# Mutations in a minibinder against the putative transcriptional regulator ycf27

The target was the putative transcriptional regulator ycf27 from Micromonosporaceae.

Target sequence: MNENLILIADDDADVRDLLSVSLEAAGFRAVGAKDGHTAARILTVAKPIGMITDVRMPAMNGMELCQLARSTPSVRDMAILMVSGNSHAYDVDAGMISGADGYLAKPLTPKDLVAELQNLISRRHPAA

Starting binder sequence: MSKYEMAAEFLRFYIENPEADNILDALKRLVEIFERMLKKGKYEYEVGVKIKKGIKAAKELIEKLEKNQ

All structures and binding effects described here were predicted by computation, and none was measured.

## Phenylalanine in place of Met6, tyrosine in place of Arg36

The binder's Met6, in helix 1, packed against target Val15, Pro107 and Leu108, while Arg36, in helix 2, formed salt bridges with target Asp14 and Asp17. With phenylalanine and tyrosine in their respective places, the variant was predicted to bind far less strongly than the starting design. No reliable complex emerged. A rigid ring at position 6 or the lost charge at 36 could have been responsible.

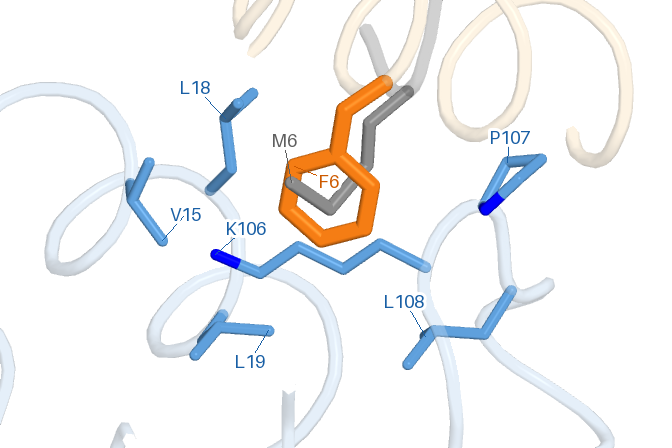
Phenylalanine (orange) in place of Met6 (gray), with target residues in blue, including Val15, Pro107 and Leu108. Throughout, dashed lines are the polar contacts of just the one model drawn; the description keeps to bonds found in a majority of the models.

## Phenylalanine in place of Leu30, alanine in place of Met37

In binder helix 2, Leu30 rested on target Val21 and Met37 on target Asp14. The variant with Phe30 and Ala37 was modelled as a much weaker binder than the starting design. Its placement on the target was uncertain, so crowding by the ring could not be distinguished from the loss of methionine's reach.

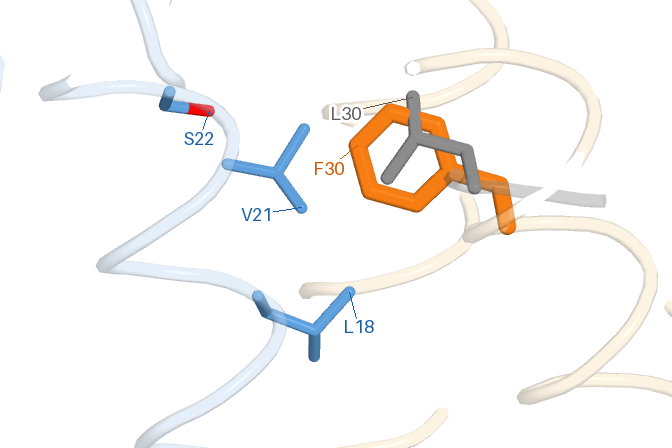
Phenylalanine in place of Leu30, with target Leu18, Val21 and Ser22.

## Isoleucine in place of Met37

Binder Met37, which lay against target Asp14, was changed to isoleucine alone. Compared with the starting design, the computed outcome was negative for binding. Ile37 still touched Asp14, so the contacts did not explain the decline. A β-branched side chain may have suited this helical position less well than flexible methionine.

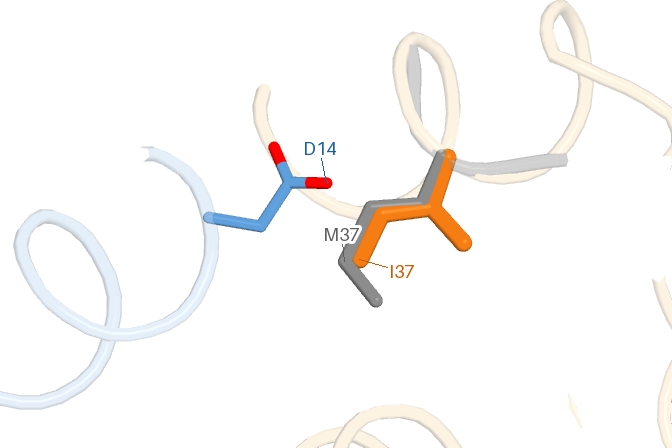
Isoleucine in place of Met37, with target Asp14.

## Proline in place of Ala7, lysine in place of Asp21 and Arg36

Binder Ala7 packed on target Leu18, the loop residue Asp21 grazed target Ala25, and Arg36 paired with target Asp14 and Asp17. The predicted effect of Pro7, Lys21 and Lys36 together was a reduction in binding.

Pro7 and Lys21 kept the old contacts, but Lys36 paired only with Asp14. Binder Lys3 lost its packing on target Asp12 and its salt bridge to Asp14, and Phe10 left target Leu19. Binder Met1, Leu30 and Ile33 gained contacts with target Lys106, Leu18 and Asp14, respectively. Proline may have distorted helix 1 and shifted the interface.

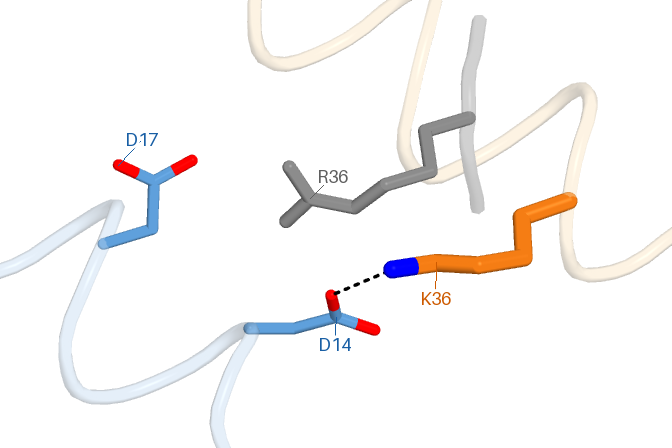
Lysine in place of Arg36, with target Asp14 and Asp17.

## Leucine in place of Phe10

Phe10, in binder helix 1, sat among target Leu18, Leu19, Ser22, Leu108, Thr109 and Pro110. Leucine here made the design bind much worse in the prediction. Leu10 touched only target Val21. Binder Phe13 and Tyr14 both left target Pro110, and Asn22 lost its hydrogen bond to the backbone of target Ala25. The phenyl ring probably filled a largely hydrophobic pocket and held the neighbouring contacts in register, which smaller leucine could not do.

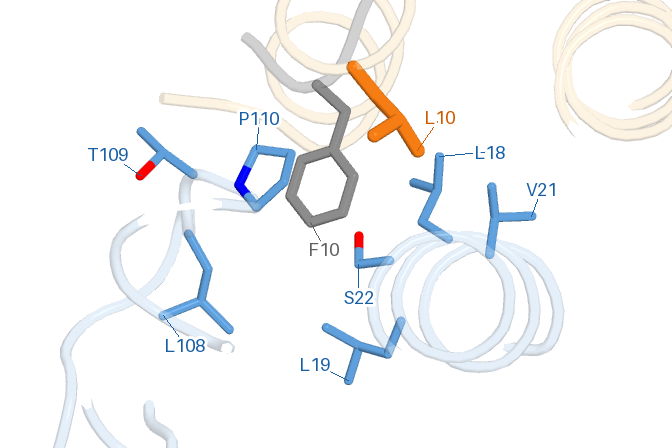
Leucine in place of Phe10, with target residues including Leu18, Val21, Leu108 and Pro110.

## Lysine in place of Arg36

Binder Arg36, the partner of target Asp14 and Asp17, was changed to lysine alone. The modelled interface became neither stronger nor weaker, and the starting design was retained. Lys36 kept both salt bridges, although binder Met6 lost touch with target Leu108. Either long cation apparently suited this acidic patch, suggesting that the earlier triple mutant's decline involved Pro7 or Lys21.

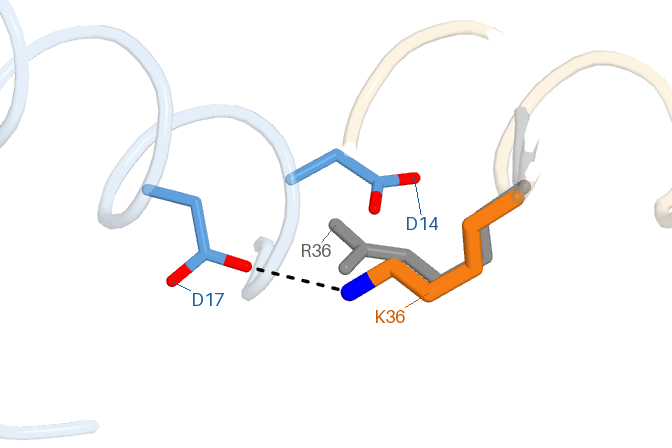
Lysine in place of Arg36, with target Asp14 and Asp17.

## Proline in place of Lys3, valine in place of Ile33, histidine in place of Tyr43

Binder Lys3 formed salt bridges with target Asp12 and Asp14, Ile33 packed on target Asp17 and Leu18, and the loop residue Tyr43 had no stable target contact. The variant with Pro3, Val33 and His43 was expected to bind far less strongly. Pro3 only brushed the aspartates, Val15 and Leu18, Val33 kept just Leu18, and His43 stayed clear of the target. Thinner contact from both helices may have contributed.

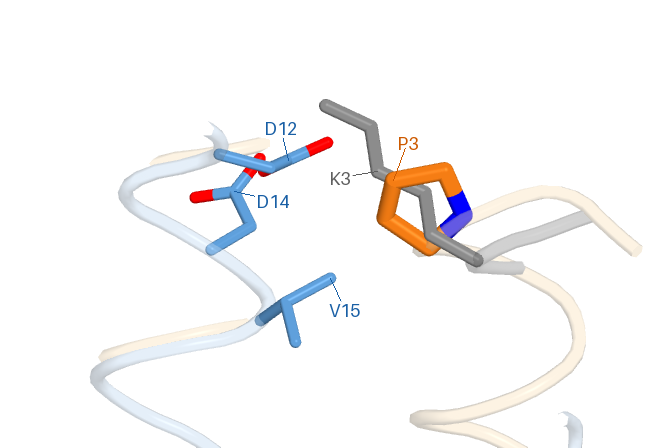
Proline in place of Lys3, with target Asp12, Asp14 and Val15.

## Valine in place of Phe10, asparagine in place of Asp21, methionine in place of Arg36

Binder Phe10 filled the pocket between target Leu18 and Pro110, Asp21 skimmed target Ala25, and Arg36 bridged target Asp14 and Asp17. With Val10, Asn21 and Met36, the variant was a much weaker predicted binder than the starting design. No dependable binding mode was found. Given the leucine result, the still smaller Val10 was a plausible cause, though the charge at 36 was also removed.

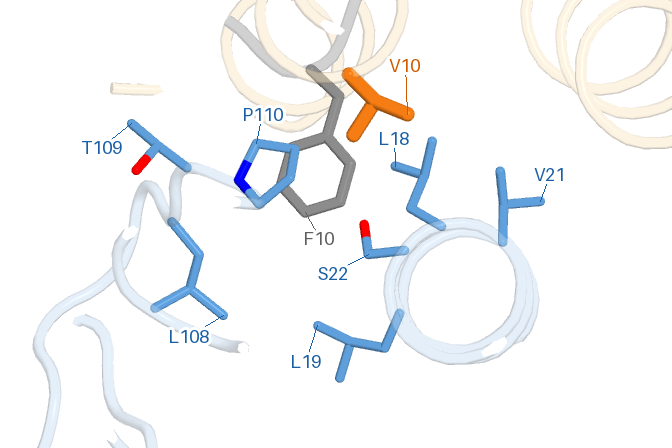
Valine in place of Phe10, with target residues including Leu18, Leu19, Leu108 and Pro110.

## Tyrosine in place of Phe10 and Leu30, tryptophan in place of Arg36

Binder Phe10 occupied its pocket, Leu30 lay on target Val21, and Arg36 paired with the target's Asp14 and Asp17. For Tyr10, Tyr30 and Trp36 together, the computed outcome was strongly negative for binding. The complex could not be modelled with confidence. A buried hydroxyl, added bulk and lost salt bridges were all possible causes.

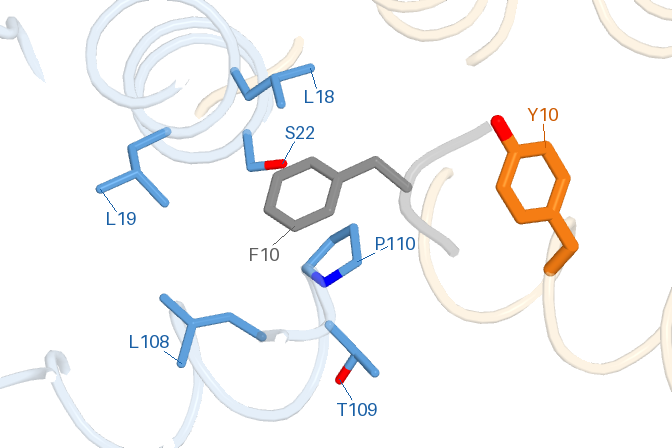
Tyrosine in place of Phe10, with the variant laid onto the earlier design's pose beside target residues including Leu18, Leu108 and Pro110.

## Leucine in place of Asn22

Asn22, in the binder loop after helix 1, packed on target Ala25 and hydrogen-bonded to its backbone. The predicted effect of leucine here was a large reduction in binding. Leu22 still packed on Ala25, and binder Tyr14 joined it, but the hydrogen bond was gone. Nonpolar contact apparently could not replace the amide, which may also have shaped the loop.

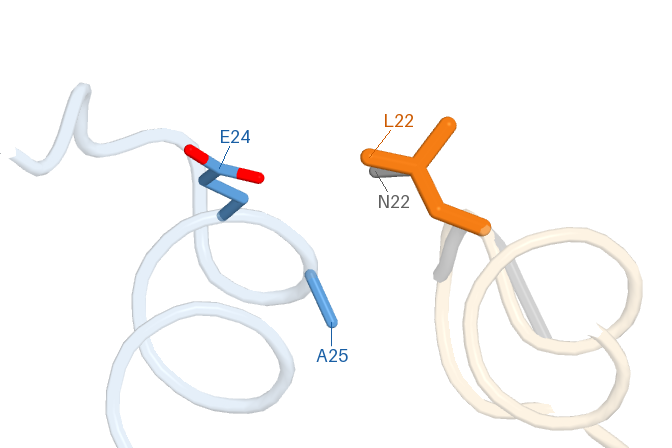
Leucine in place of Asn22, with target Glu24 and Ala25.

## Glycine in place of Asn22, valine in place of Ile33

Binder Asn22 bonded to the backbone of target Ala25, and Ile33 covered target Asp17 and Leu18. Gly22 and Val33 together made the design bind worse in the model. Val33 kept both partners, whereas Gly22 made no lasting contact. This again suggested a role for the asparagine, although valine's share was not isolated.

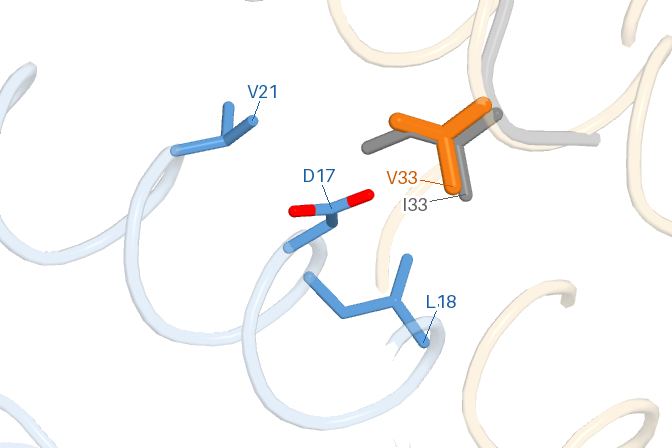
Valine in place of Ile33, with target Asp17, Leu18 and Val21.

## Histidine in place of Tyr14, tyrosine in place of Phe34

Binder Tyr14 hydrogen-bonded to target Ser22 and packed on Pro110, while Phe34, in helix 2, had no persistent target contact. With His14 and Tyr34, the predicted interface became much weaker. His14 kept the hydrogen bond but packed on Ser22 instead of Pro110, and Tyr34 reached target Leu18. Binder Asn22 lost its hold on target Ala25 entirely. Either the shorter ring at 14 or the added hydroxyl at 34 may have displaced that end of the interface.

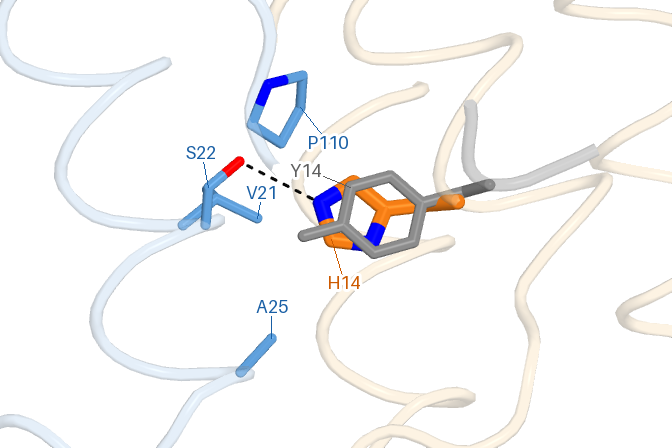
Histidine in place of Tyr14, with target Val21, Ser22, Ala25 and Pro110.

## Tyrosine in place of Phe13

Phe13, in binder helix 1, lay against target Pro110 and Lys111. The tyrosine variant was predicted to bind about as strongly as the starting design and was not carried forward. Tyr13 kept both contacts, so the ring probably did the work while the hydroxyl faced solvent.

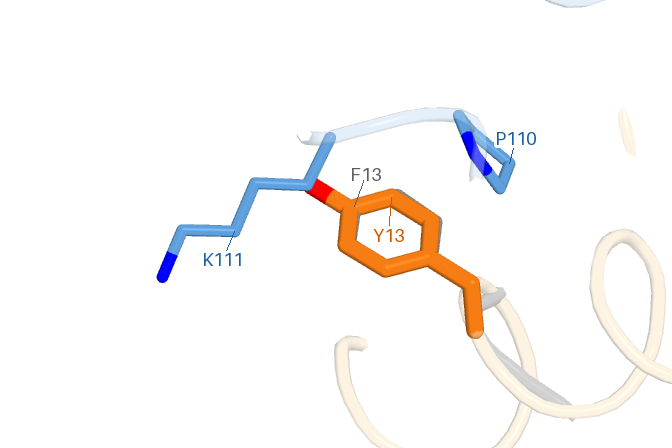
Tyrosine in place of Phe13, with target Pro110 and Lys111.

## Proline in place of Lys3

Binder Lys3, paired with target Asp12 and Asp14, was changed to proline alone. The variant was modelled as a weaker binder than the starting design. Pro3 packed on Asp14 without any salt bridge. Binder Met1 gained target Gly85 and Lys106, and Met6 gained Leu19, but Phe10 lost Leu19 and Leu30 lost Val21. Proline at the start of helix 1 may have reseated the binder, so the decline need not have come from charge alone.

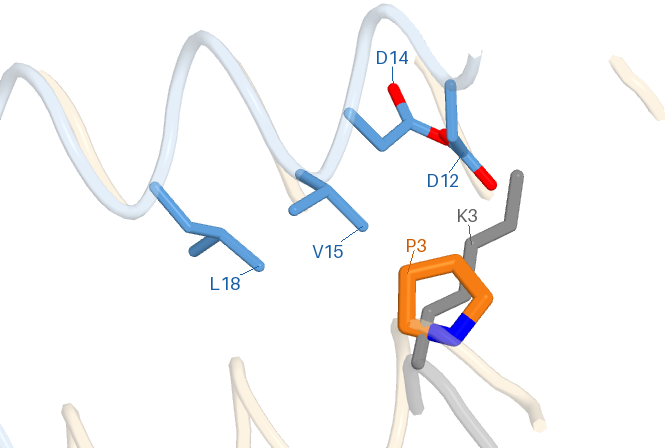
Proline in place of Lys3, with target Asp12, Asp14, Val15 and Leu18.

## Lysine in place of Glu9

Glu9, in binder helix 1, made only glancing contact with target Leu108 and Pro110. For lysine here, the computed outcome was positive for binding, and the variant became the best design so far. Lys9 packed on target Pro107 and Thr109. No salt bridge appeared, so the gain may have come from its long aliphatic stem lying along this target loop.

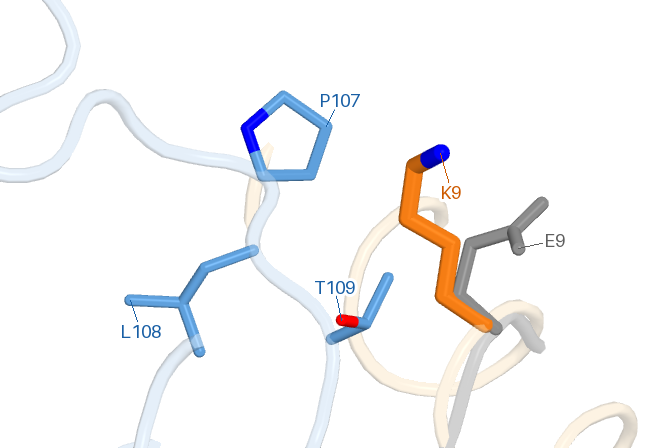
Lysine in place of Glu9, with target Pro107, Leu108 and Thr109.

## Glutamate in place of Lys40

Lys40, in binder helix 2, had no consistent target contact. Judged against the best design so far, the predicted effect of glutamate was neutral, and lysine was retained. Glu40 also stayed off the target, which probably explained why the charge reversal was tolerated.

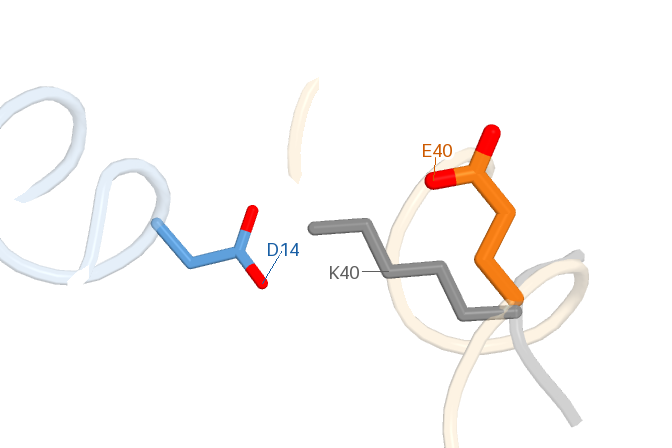
Glutamate in place of Lys40, with target Asp14.

## Proline in place of Met1, leucine in place of Gly54

In the best design so far, neither the N-terminal Met1 nor Gly54, in helix 3, touched the target steadily. Pro1 and Leu54 together made the design bind better in the prediction, and both were carried forward with Lys9. Pro1 packed on target Pro107, while Leu54 remained outside the interface. The new contact may have helped, as may replacing a flexible glycine with a helix-favouring residue, but the two were not tested separately.

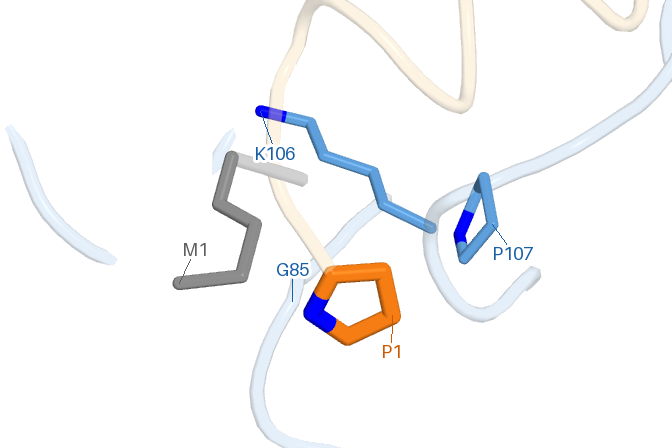
Proline in place of Met1, with the old binder laid onto the new pose beside target Gly85, Lys106 and Pro107.

## Leucine in place of Lys3, isoleucine in place of Phe10, aspartate in place of Asn22

Binder Lys3 paired with target Asp12 and Asp14, Phe10 filled its pocket, and Asn22 bonded to target Ala25. With Leu3, Ile10 and Asp22, the modelled interface became far weaker than that of the best design so far. Leu3 packed on target Asp14 and Val15, Ile10 reached only Pro110, and Asp22 scarcely met Ala25. Binder Tyr14 also lost its hydrogen bond to target Ser22. The losses at 10 and 22 echoed the single mutations there, and both probably contributed.

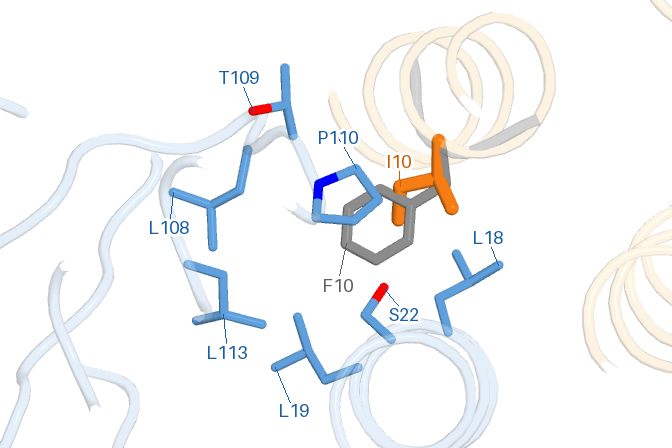
Isoleucine in place of Phe10, with target residues including Leu18, Leu19, Leu108 and Pro110.

## Glutamine in place of Lys3, proline in place of Asp21, glutamate in place of Phe34

Binder Lys3 formed salt bridges with target Asp12 and Asp14, Asp21 grazed target Ala25, and Phe34 made no stable target contact. The variant with Gln3, Pro21 and Glu34 was predicted to bind more strongly than the best design so far, and all three mutations were kept.

The new residues touched the target only lightly: Gln3 at Asp12, Val15 and Leu18, Pro21 at Ala25, and Glu34 at Leu18. Binder Met6 and Met37 gained packing on target Leu18, and Met6 left Val15. Closer packing around Leu18 or a stiffer loop may have helped, though no single mutation could be credited. The Lys3 salt bridges were dispensable in this combination.

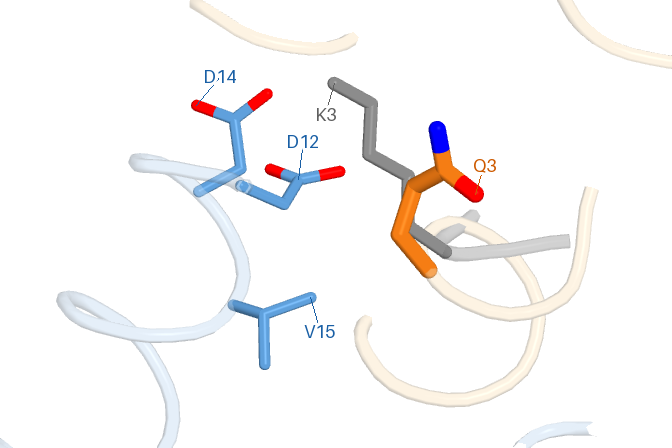
Glutamine in place of Lys3, with target Asp12, Asp14 and Val15.

## The final design and what the predictions favoured

The best design overall carried Pro1, Gln3, Lys9, Pro21, Glu34 and Leu54. It was predicted to bind far better than the starting design, with a confidently modelled interface.

Final binder sequence: PSQYEMAAKFLRFYIENPEAPNILDALKRLVEIEERMLKKGKYEYEVGVKIKKLIKAAKELIEKLEKNQ

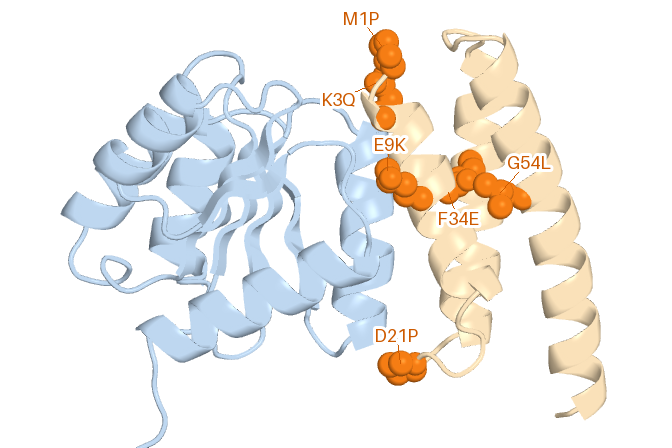
The final complex, with the target pale blue, the binder pale orange and side chains that differ from the start as orange spheres.

The predictions favoured phenylalanine at binder position 10, seated between the target's Leu18–Ser22 stretch and Leu108–Pro110. Around it, binder Met6, Ala7, Ile33 and Met37 covered target Leu18, and Leu30 covered Val21. Along the target's Pro107–Lys111 stretch, lysine was preferred to glutamate at binder position 9, and either phenylalanine or tyrosine served at 13.

Polar contacts framed this core. Binder Asn22 bonded to the backbone of target Ala25, Tyr14 bonded to Ser22 while resting on Pro110, and Arg29 paired with Glu24. Arginine or lysine at binder position 36 suited target Asp14 and Asp17. Lys40 also paired with Asp14 in the final model, although its charge had made no evident difference earlier.

Single mutations argued against leucine at binder positions 10 and 22, isoleucine at 37 and proline at 3. Variants with proline at 7, aromatics at 6 or 30, or an uncharged residue at 36 also had weaker predicted binding, but always alongside other changes. Overall, the predictions favoured preserving Phe10, Asn22 and the cation at 36 while varying the rim of the interface.